# Reshaping a minibinder against an Acidobacteriota response regulatory domain

The starting design is a helical minibinder of 94 residues. Its second and fourth helices, helped by a loop, lie against the target, a response regulatory domain-containing protein from Acidobacteriota. Every structure and binding outcome described here comes from computational prediction, and none has been measured.

Target sequence: MPAEKRRILCAESNKDVGDLIALMLERKGYAVESVQTVADCLKLATTERFDLYILNDTYIDGDSLELCMQLRSIDPATPVLLFSLESSGPARQRPLQAGVQIYKSKTSDFVSLVQTIDQLLQS

Starting design: QLSKEKLKEAVEKAIKLAEKKIEDKEDLKKIKKILIRAAQDAAEVNPEALIKLLEKLIDFLESDDVTIDDFFDNEEIMSTLAAIVLILEEAKKQ

Here is the predicted structure of the unmutated complex.
Amino acid sequence: MPAEKRRILCAESNKDVGDLIALMLERKGYAVESVQTVADCLKLATTERFDLYILNDTYIDGDSLELCMQLRSIDPATPVLLFSLESSGPARQRPLQAGVQIYKSKTSDFVSLVQTIDQLLQS
Amino acid sequence: QLSKEKLKEAVEKAIKLAEKKIEDKEDLKKIKKILIRAAQDAAEVNPEALIKLLEKLIDFLESDDVTIDDFFDNEEIMSTLAAIVLILEEAKKQ
Repeated sequence: MPAEKRRILCAESNKDVGDLIALMLERKGYAVESVQTVADCLKLATTERFDLYILNDTYIDGDSLELCMQLRSIDPATPVLLFSLESSGPARQRPLQAGVQIYKSKTSDFVSLVQTIDQLLQS
Repeated sequence: QLSKEKLKEAVEKAIKLAEKKIEDKEDLKKIKKILIRAAQDAAEVNPEALIKLLEKLIDFLESDDVTIDDFFDNEEIMSTLAAIVLILEEAKKQ
């Protein structure tokens, strides 16, 4: 029986960033769906199944912490990774308290993102 | 002015080299889009930083060591692309 690809929902408000993330992950065998808004993310999360959510800091229609809380309500088992331009230590505390499992910095962790996701989803 | 002209030349060279090295048409399309957007959207914000990143990307693309599978698995190449994309992200915010 062939292995099903792991599916990742990437809610990234910047399409160029989202396209690069999808390029990196698709080459490693992941299926990536990209959306740019809170509303589109929630629409897919309620109708489809994913193995990981990748969020960024803000969207035109909301922020990532509220989106994370809504995703946790709909799908409490699927991990949430926040991929943020903010890199300071105090900035990490609120996302983790809101239920984000993994916080990664776009400025320091962009290329290591794939290894982090591999480690997260291989268990 | 002069920095913008150098940026345009660097973008054109990078696209030409990417077309020769990258066989997957969807990957090539995404890379070309990023490079064209760099010339259009970020030239006013930080053209010298973009020129340096593009020159680094051009050096990688001219290397005989770069293959299709090695290009996107190469940490230095992906770091360079990520830096370009992050400059584009900052340009859109202000």

The binder's fourth helix covers a nonpolar patch formed by the target's Val17, Leu20, Met24 and Phe110. Its second helix faces the target's charged Asp16, Asp19, Glu26 and Arg27. Each variant is compared with the reference, meaning the best design so far, initially the starting design.

## The two helices and the loop

What happens to binding if the binder's valine 85 changes to isoleucine? Predicted binding decreases. Val85, in the fourth helix, rests against the target's Asp16, Val17 and Leu20, whereas the isoleucine variant cannot be placed on the target reliably. Isoleucine is only one carbon larger, which suggests a close fit here.

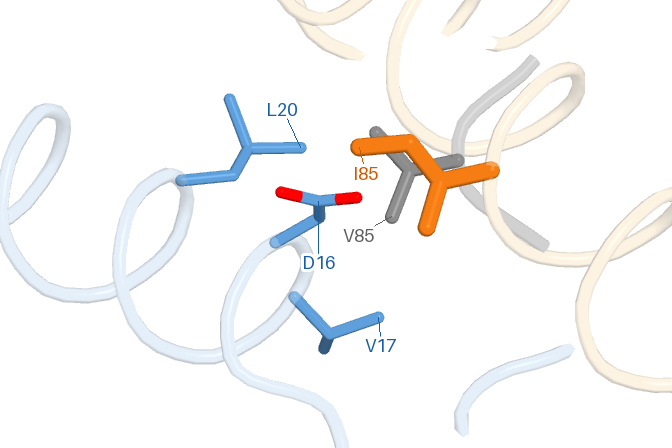
Valine 85 to isoleucine beside the target's Asp16, Val17 and Leu20, with the old side chain gray, the new one orange and target residues blue. Only one of the repeated predictions is pictured each time, with dashes for its possible hydrogen bonds; the text counts only contacts that most of the models share.

Is changing the binder's lysine 30 to arginine, together with lysine 56 to asparagine, enhancing, neutral or detrimental? Enhancing, in the prediction. Lys30, in the second helix, forms a salt bridge with the target's Glu26. Arginine keeps it and also lies against the target's Leu23. Position 56, in the third helix, has no lasting target contact in either form. The added packing is a plausible cause, though the changes are not tested apart. Both enter the reference.

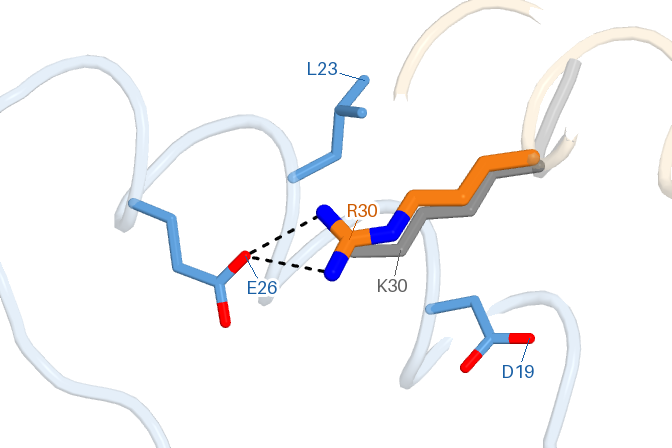
Lysine 30 to arginine, with the target's Asp19, Leu23 and Glu26.

Does changing the binder's phenylalanine 72 to leucine and serine 79 to tyrosine raise affinity, reduce it or leave it alone? Predicted affinity falls sharply. In the reference, Phe72 reaches from the loop to the target's Leu23 and Arg27, while Ser79 in the fourth helix grazes the target's Val111. The variant has no dependable binding position. Either the lost ring or the added bulk could be responsible.

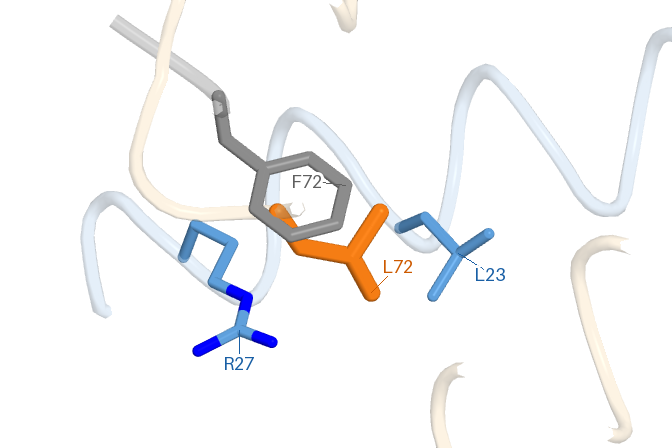
Phenylalanine 72 to leucine, with the target's Leu23 and Arg27.

How does binding respond when the binder's arginine 30 becomes asparagine? It is predicted to decrease. The short, neutral asparagine loses the salt bridge to the target's Glu26 and only brushes the target's Leu23, and the binder's Asp27 also loses its hold on that leucine. Length and positive charge both appear useful here, and arginine stays.

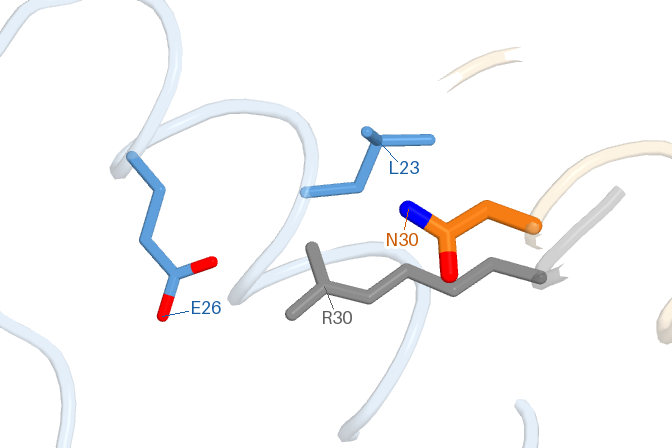
Arginine 30 to asparagine, with the target's Leu23 and Glu26.

How would you classify changing the binder's isoleucine 34 to lysine? As strongly detrimental to predicted binding. Ile34, in the second helix, sits against the target's Leu20, and with lysine the model finds no convincing complex. Although acidic target residues are nearby, this particular spot is nonpolar, and burying a charge against it is probably costly.

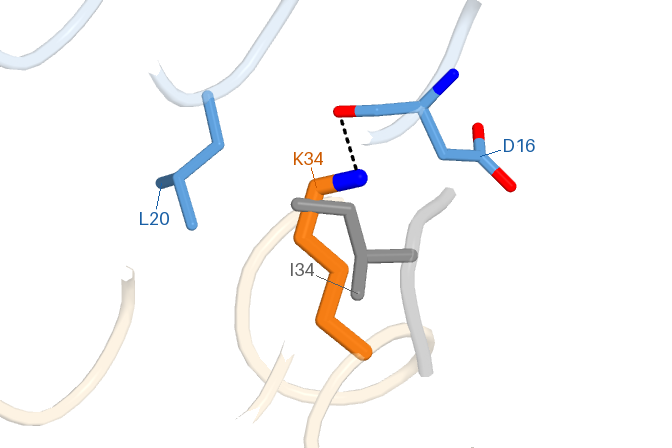
Isoleucine 34 to lysine, with the target's Asp16 and Leu20.

## The fourth helix and its surroundings

Where does affinity go when the binder's methionine 78 becomes asparagine and leucine 86 becomes tyrosine? Far down, by prediction. Met78 ordinarily meets the target's Met24, and Leu86 lies against the target's Lys106 and Phe110. The variant yields no trustworthy arrangement. One change puts a polar group on a greasy surface and the other adds a large ring, and their effects cannot be separated.

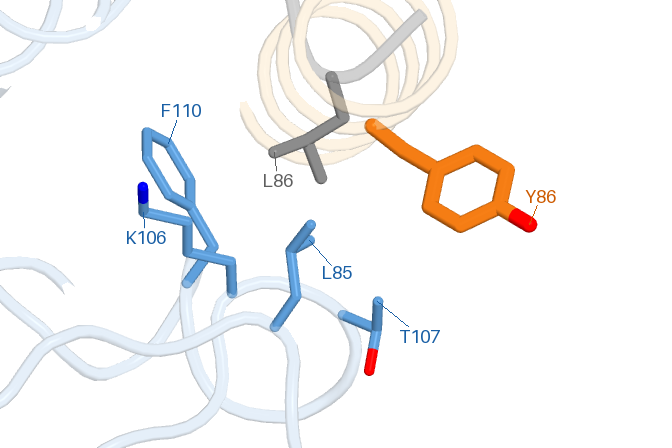
Leucine 86 to tyrosine, with the target's Leu85, Lys106, Thr107 and Phe110.

What happens to binding if the binder's glutamate 89 changes to tyrosine? Predicted binding drops steeply. Glu89 forms a salt bridge with the target's Lys106 and packs against the target's Asn14, Val17 and Leu85, despite lying near the target's like-charged Glu12. With tyrosine, the binder's placement becomes uncertain. A bulky, neutral ring cannot replace the charge pair and may not fit the space.

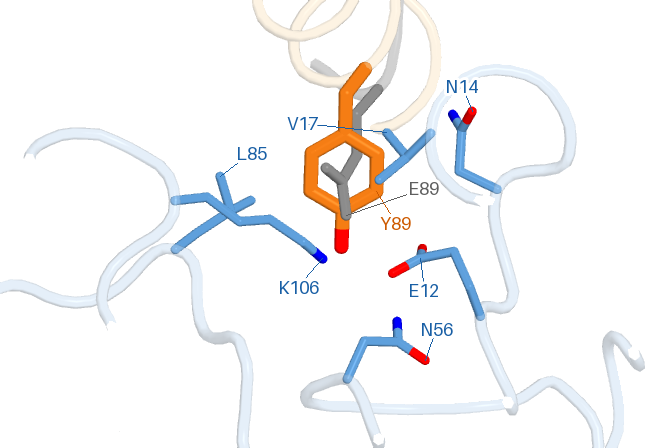
Glutamate 89 to tyrosine, with the target's Glu12, Asn14, Val17, Asn56, Leu85 and Lys106.

Is changing the binder's valine 45 to isoleucine enhancing, neutral or detrimental? Roughly neutral, as computed. This second-helix position makes no consistent contact with the target before or after, so the extra carbon presumably has nothing to gain or disturb at the interface. The reference keeps valine.

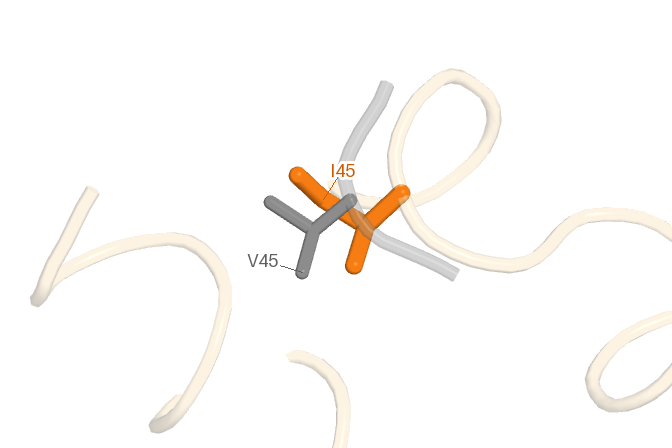
Valine 45 to isoleucine, with no target residue close enough to be drawn.

Does changing the binder's alanine 82 to phenylalanine raise affinity, reduce it or make no difference? It reduces predicted affinity. Ala82 touches the target's Phe110, and the new ring reaches further, to the target's Leu20, Ile21, Met24 and Phe83 as well. Meanwhile the binder's Leu86 loses the target's Phe110, and the binder's Glu89 loses the target's Val17. The ring may prop the helix away, gaining local contact at its neighbours' expense.

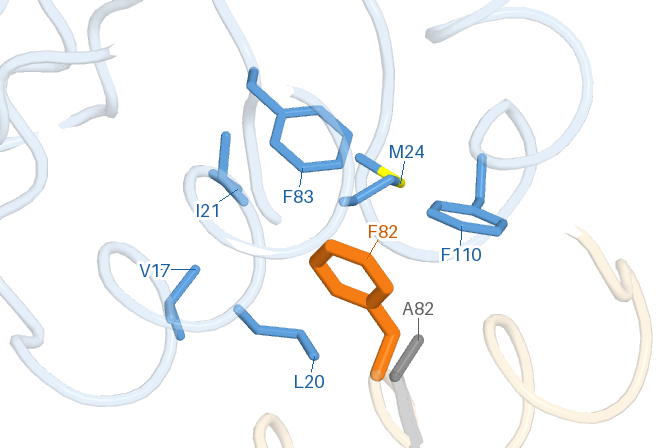
Alanine 82 to phenylalanine, with the target's Val17, Leu20, Ile21, Met24, Phe83 and Phe110.

How does binding respond to changing the binder's phenylalanine 72 to tyrosine and leucine 86 to methionine? It decreases in the prediction. The original residues cover the target's Leu23 and Arg27 on one side and its Lys106 and Phe110 on the other, but the variant cannot be positioned with confidence. An added hydroxyl and a more flexible chain are both modest alterations, and which matters is unresolved.

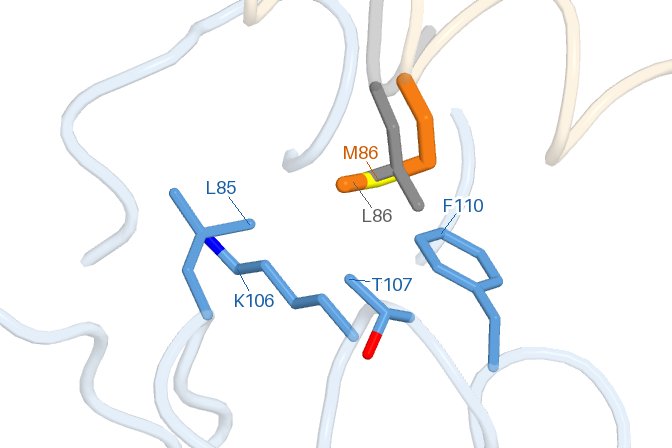
Leucine 86 to methionine, with the target's Leu85, Lys106, Thr107 and Phe110.

How would you classify changing the binder's phenylalanine 72 to glutamine along with glutamate 89 to tyrosine? Strongly detrimental, the model predicts, and no clear binding mode emerges. The pair removes both the ring against the target's Leu23 and Arg27 and the charge facing its Lys106. Tyrosine 89 already does comparable harm alone, so this says little about glutamine.

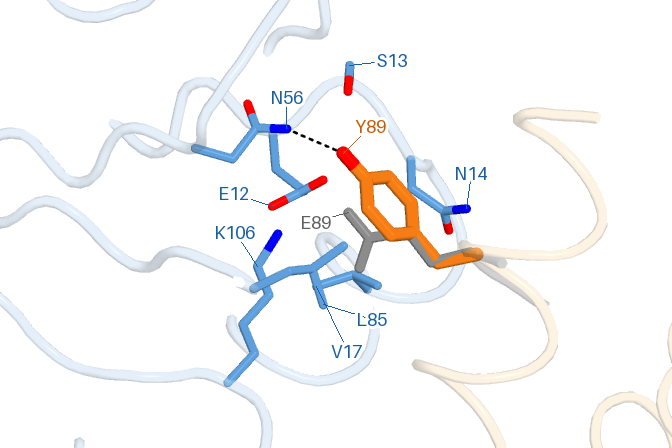
Glutamate 89 to tyrosine, with the target's Glu12, Ser13, Asn14, Val17, Asn56, Leu85 and Lys106.

Which way does affinity move when the binder's glutamate 89 becomes aspartate? Downward, by prediction. Aspartate retains the salt bridge to the target's Lys106, still touches its Asn14 and Val17, adds a hydrogen bond to Asn14 and is no longer close to its Glu12. However, it stops packing against the target's Leu85 and Lys106. Glutamate's reach therefore seems to matter alongside its charge.

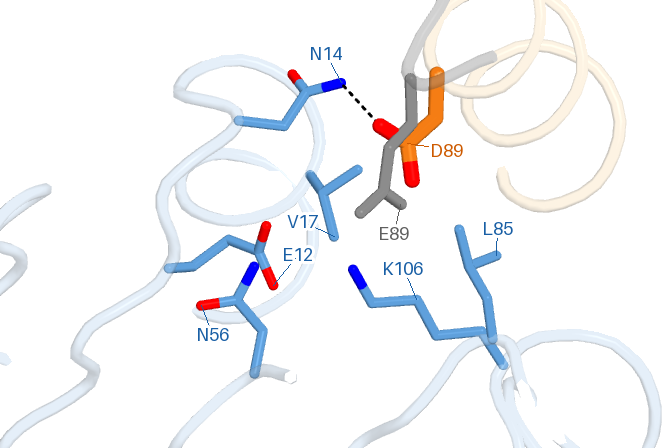
Glutamate 89 to aspartate, with the target's Glu12, Asn14, Val17, Asn56, Leu85 and Lys106.

What happens to binding if the binder's valine 85 changes to tyrosine and lysine 92 to histidine? Predicted binding decreases greatly. Val85 in this reference nestles among the target's Asp16, Val17, Leu20 and Phe110, while Lys92 only skims the target's Asn14. No reliable complex forms in the model. Crowding by tyrosine would agree with the isoleucine result, though histidine may contribute.

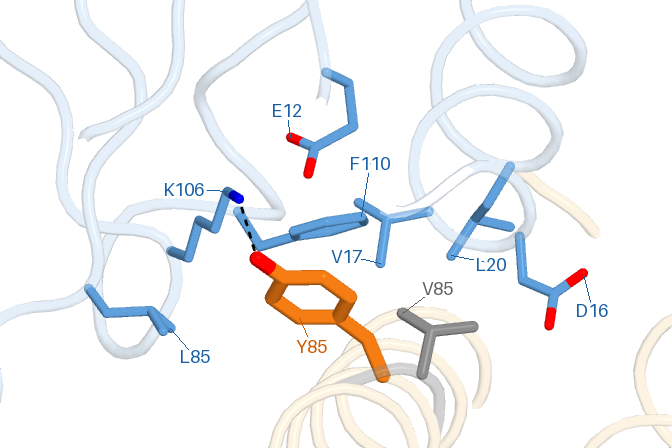
Valine 85 to tyrosine, with the target's Glu12, Asp16, Val17, Leu20, Leu85, Lys106 and Phe110.

Is changing the binder's leucine 86 to isoleucine and glutamate 89 to alanine enhancing, neutral or detrimental? Very detrimental to expected binding, with the binder's position left unsettled. Alanine can supply neither glutamate's salt bridge to the target's Lys106 nor its reach, and isoleucine reshapes the side chain that meets the target's Phe110. Losing glutamate could be enough, but neither change is tested alone.

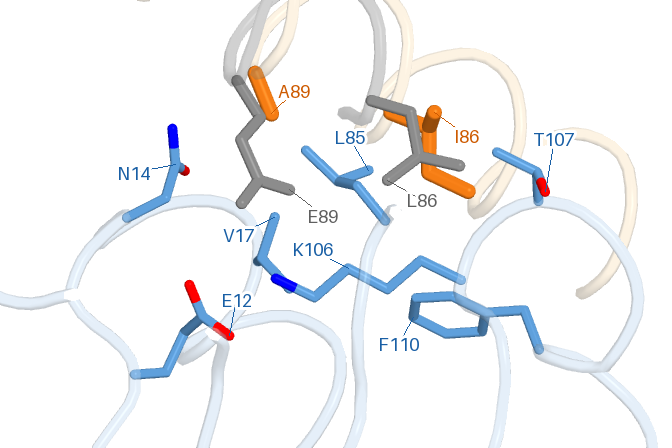
Glutamate 89 to alanine and leucine 86 to isoleucine, with the target's Glu12, Asn14, Val17, Leu85, Lys106, Thr107 and Phe110.

What does changing the binder's leucine 86 to valine and glutamate 89 to lysine do to affinity? It greatly reduces predicted affinity and leaves no credible docked structure. Lysine might suit the target's Glu12, but it puts a positive charge where glutamate pairs with the target's Lys106. Valine also shortens the side chain facing the target's Phe110. Either could contribute.

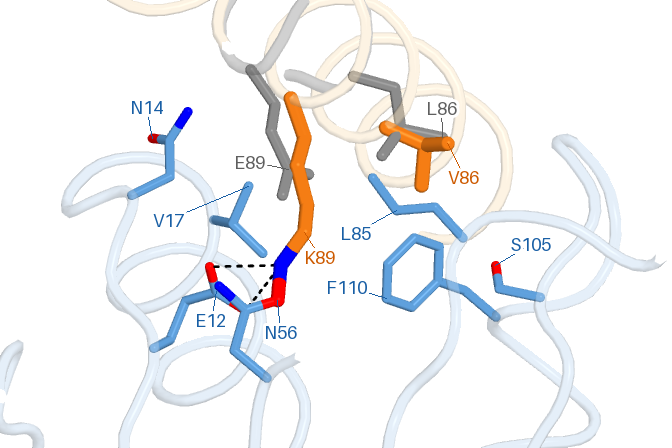
Glutamate 89 to lysine and leucine 86 to valine, with the target's Glu12, Asn14, Val17, Asn56, Leu85, Ser105 and Phe110.

## Around the target's Asp16 and Arg27

How does binding respond when the binder's arginine 37 becomes aspartate? Predicted binding increases greatly. Arg37, in the second helix, forms a salt bridge with the target's Asp16. Aspartate still touches that residue, now negative against negative. The binder's Ile34 gains contact with the target's Asp16, and the binder's Asp27 comes near the target's similarly charged Glu26. These contacts do not explain the gain, although a shorter side chain might let the helix settle differently. This variant becomes the reference.

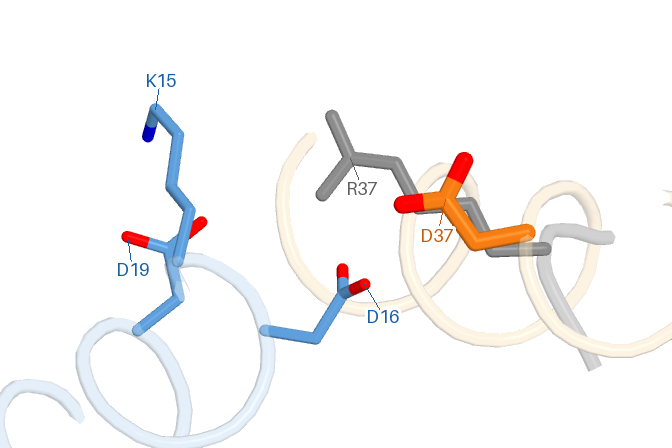
Arginine 37 to aspartate, with the target's Lys15, Asp16 and Asp19.

How would you classify changing the binder's phenylalanine 72 to tryptophan? Detrimental, as modelled. Tryptophan lies against the same target residues, Leu23 and Arg27, so the contacts give no clear reason. The larger ring may simply fit less well.

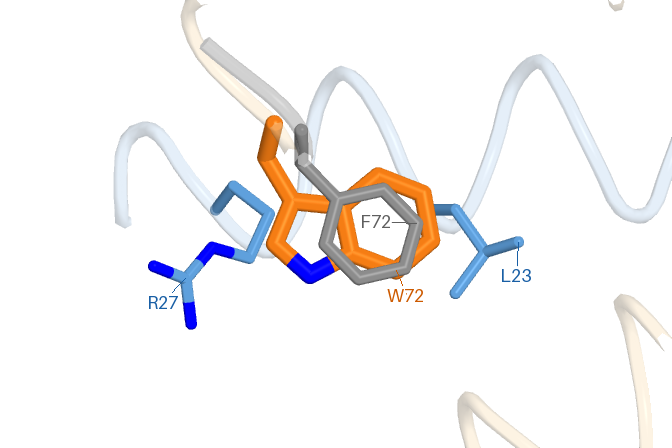
Phenylalanine 72 to tryptophan, with the target's Leu23 and Arg27.

Does changing the binder's phenylalanine 72 to aspartate raise affinity, reduce it or leave it alone? It reduces predicted affinity severely, and the model cannot settle on a complex. Aspartate could in principle pair with the target's Arg27, but it lacks the broad nonpolar face that covers that residue and the target's Leu23. With the tryptophan result, this suggests that shape and packing matter most here.

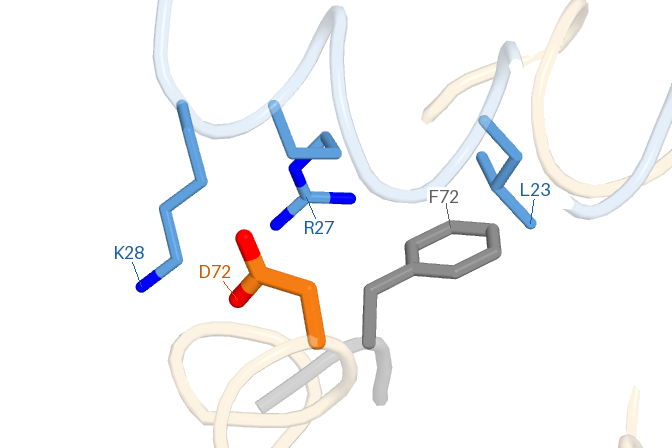
Phenylalanine 72 to aspartate, with the target's Leu23, Arg27 and Lys28.

What happens to binding if the binder's leucine 88 changes to glycine? It is predicted to increase. Leu88, in the fourth helix, presses on the target's Asp16, whereas glycine makes only glancing contact with the target's Asn14. The second helix's contacts shift too. The binder's Asp27 leaves the target's Leu23 and Glu26 for a salt bridge with its Arg27, the binder's Ile34 trades the target's Asp16 for Asp19, and the binder's Lys33 nears the target's like-charged Lys15. Removing bulk beside an acidic residue may allow better seating, even though glycine generally destabilises helices. The change is kept.

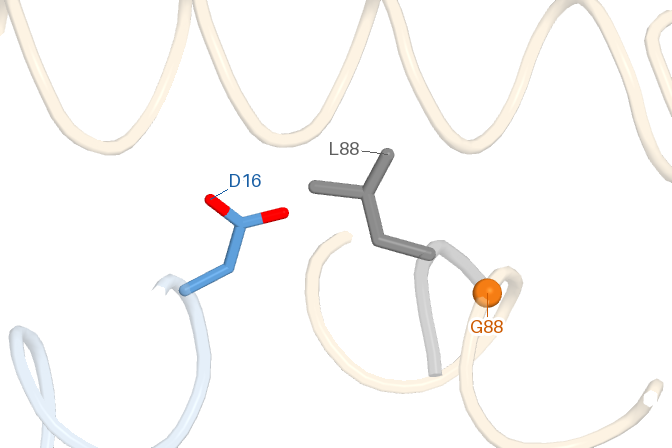
Leucine 88 to glycine, with the target's Asp16.

## What this target wants from a binder

The best design overall carries lysine 30 to arginine, arginine 37 to aspartate, lysine 56 to asparagine and leucine 88 to glycine. Its predicted binding is far better than the starting design's, and its interface is modelled with confidence.

Final design: QLSKEKLKEAVEKAIKLAEKKIEDKEDLKRIKKILIDAAQDAAEVNPEALIKLLENLIDFLESDDVTIDDFFDNEEIMSTLAAIVLIGEEAKKQ

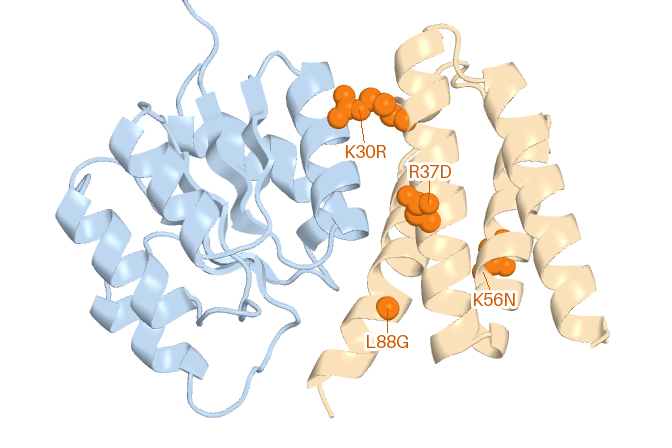
The whole final complex, with the target pale blue, the binder pale orange and side chains that differ from the start shown as orange spheres.

The predictions favor a closely fitted nonpolar centre. The binder's Ile34, Leu81 and Val85 meet the target's Leu20, while the binder's Ala82 and Leu86 meet its Phe110 and the binder's Met78 meets its Met24. Small side chains suit positions 82 and 85, and phenylalanine fares best of those tried at 72. The evidence for Met78 and Leu86 is weaker because they change only in pairs, and Leu81 is untested.

At the edges, the predictions favor long charged side chains that also pack: the binder's Arg30 against the target's Glu26 and Leu23, and the binder's Glu89 against the target's Lys106 and Leu85. Near the target's Asp16, they favor aspartate at binder position 37 and glycine at 88, possibly because both leave more room.

They argue against extra bulk in the centre, a charge in place of the binder's Ile34 or Phe72, and shortening its Arg30 or Glu89. They also caution against judging a design by contacts alone, since added packing at position 82 comes with weaker predicted binding, and a lost salt bridge at position 37 with much stronger predicted binding.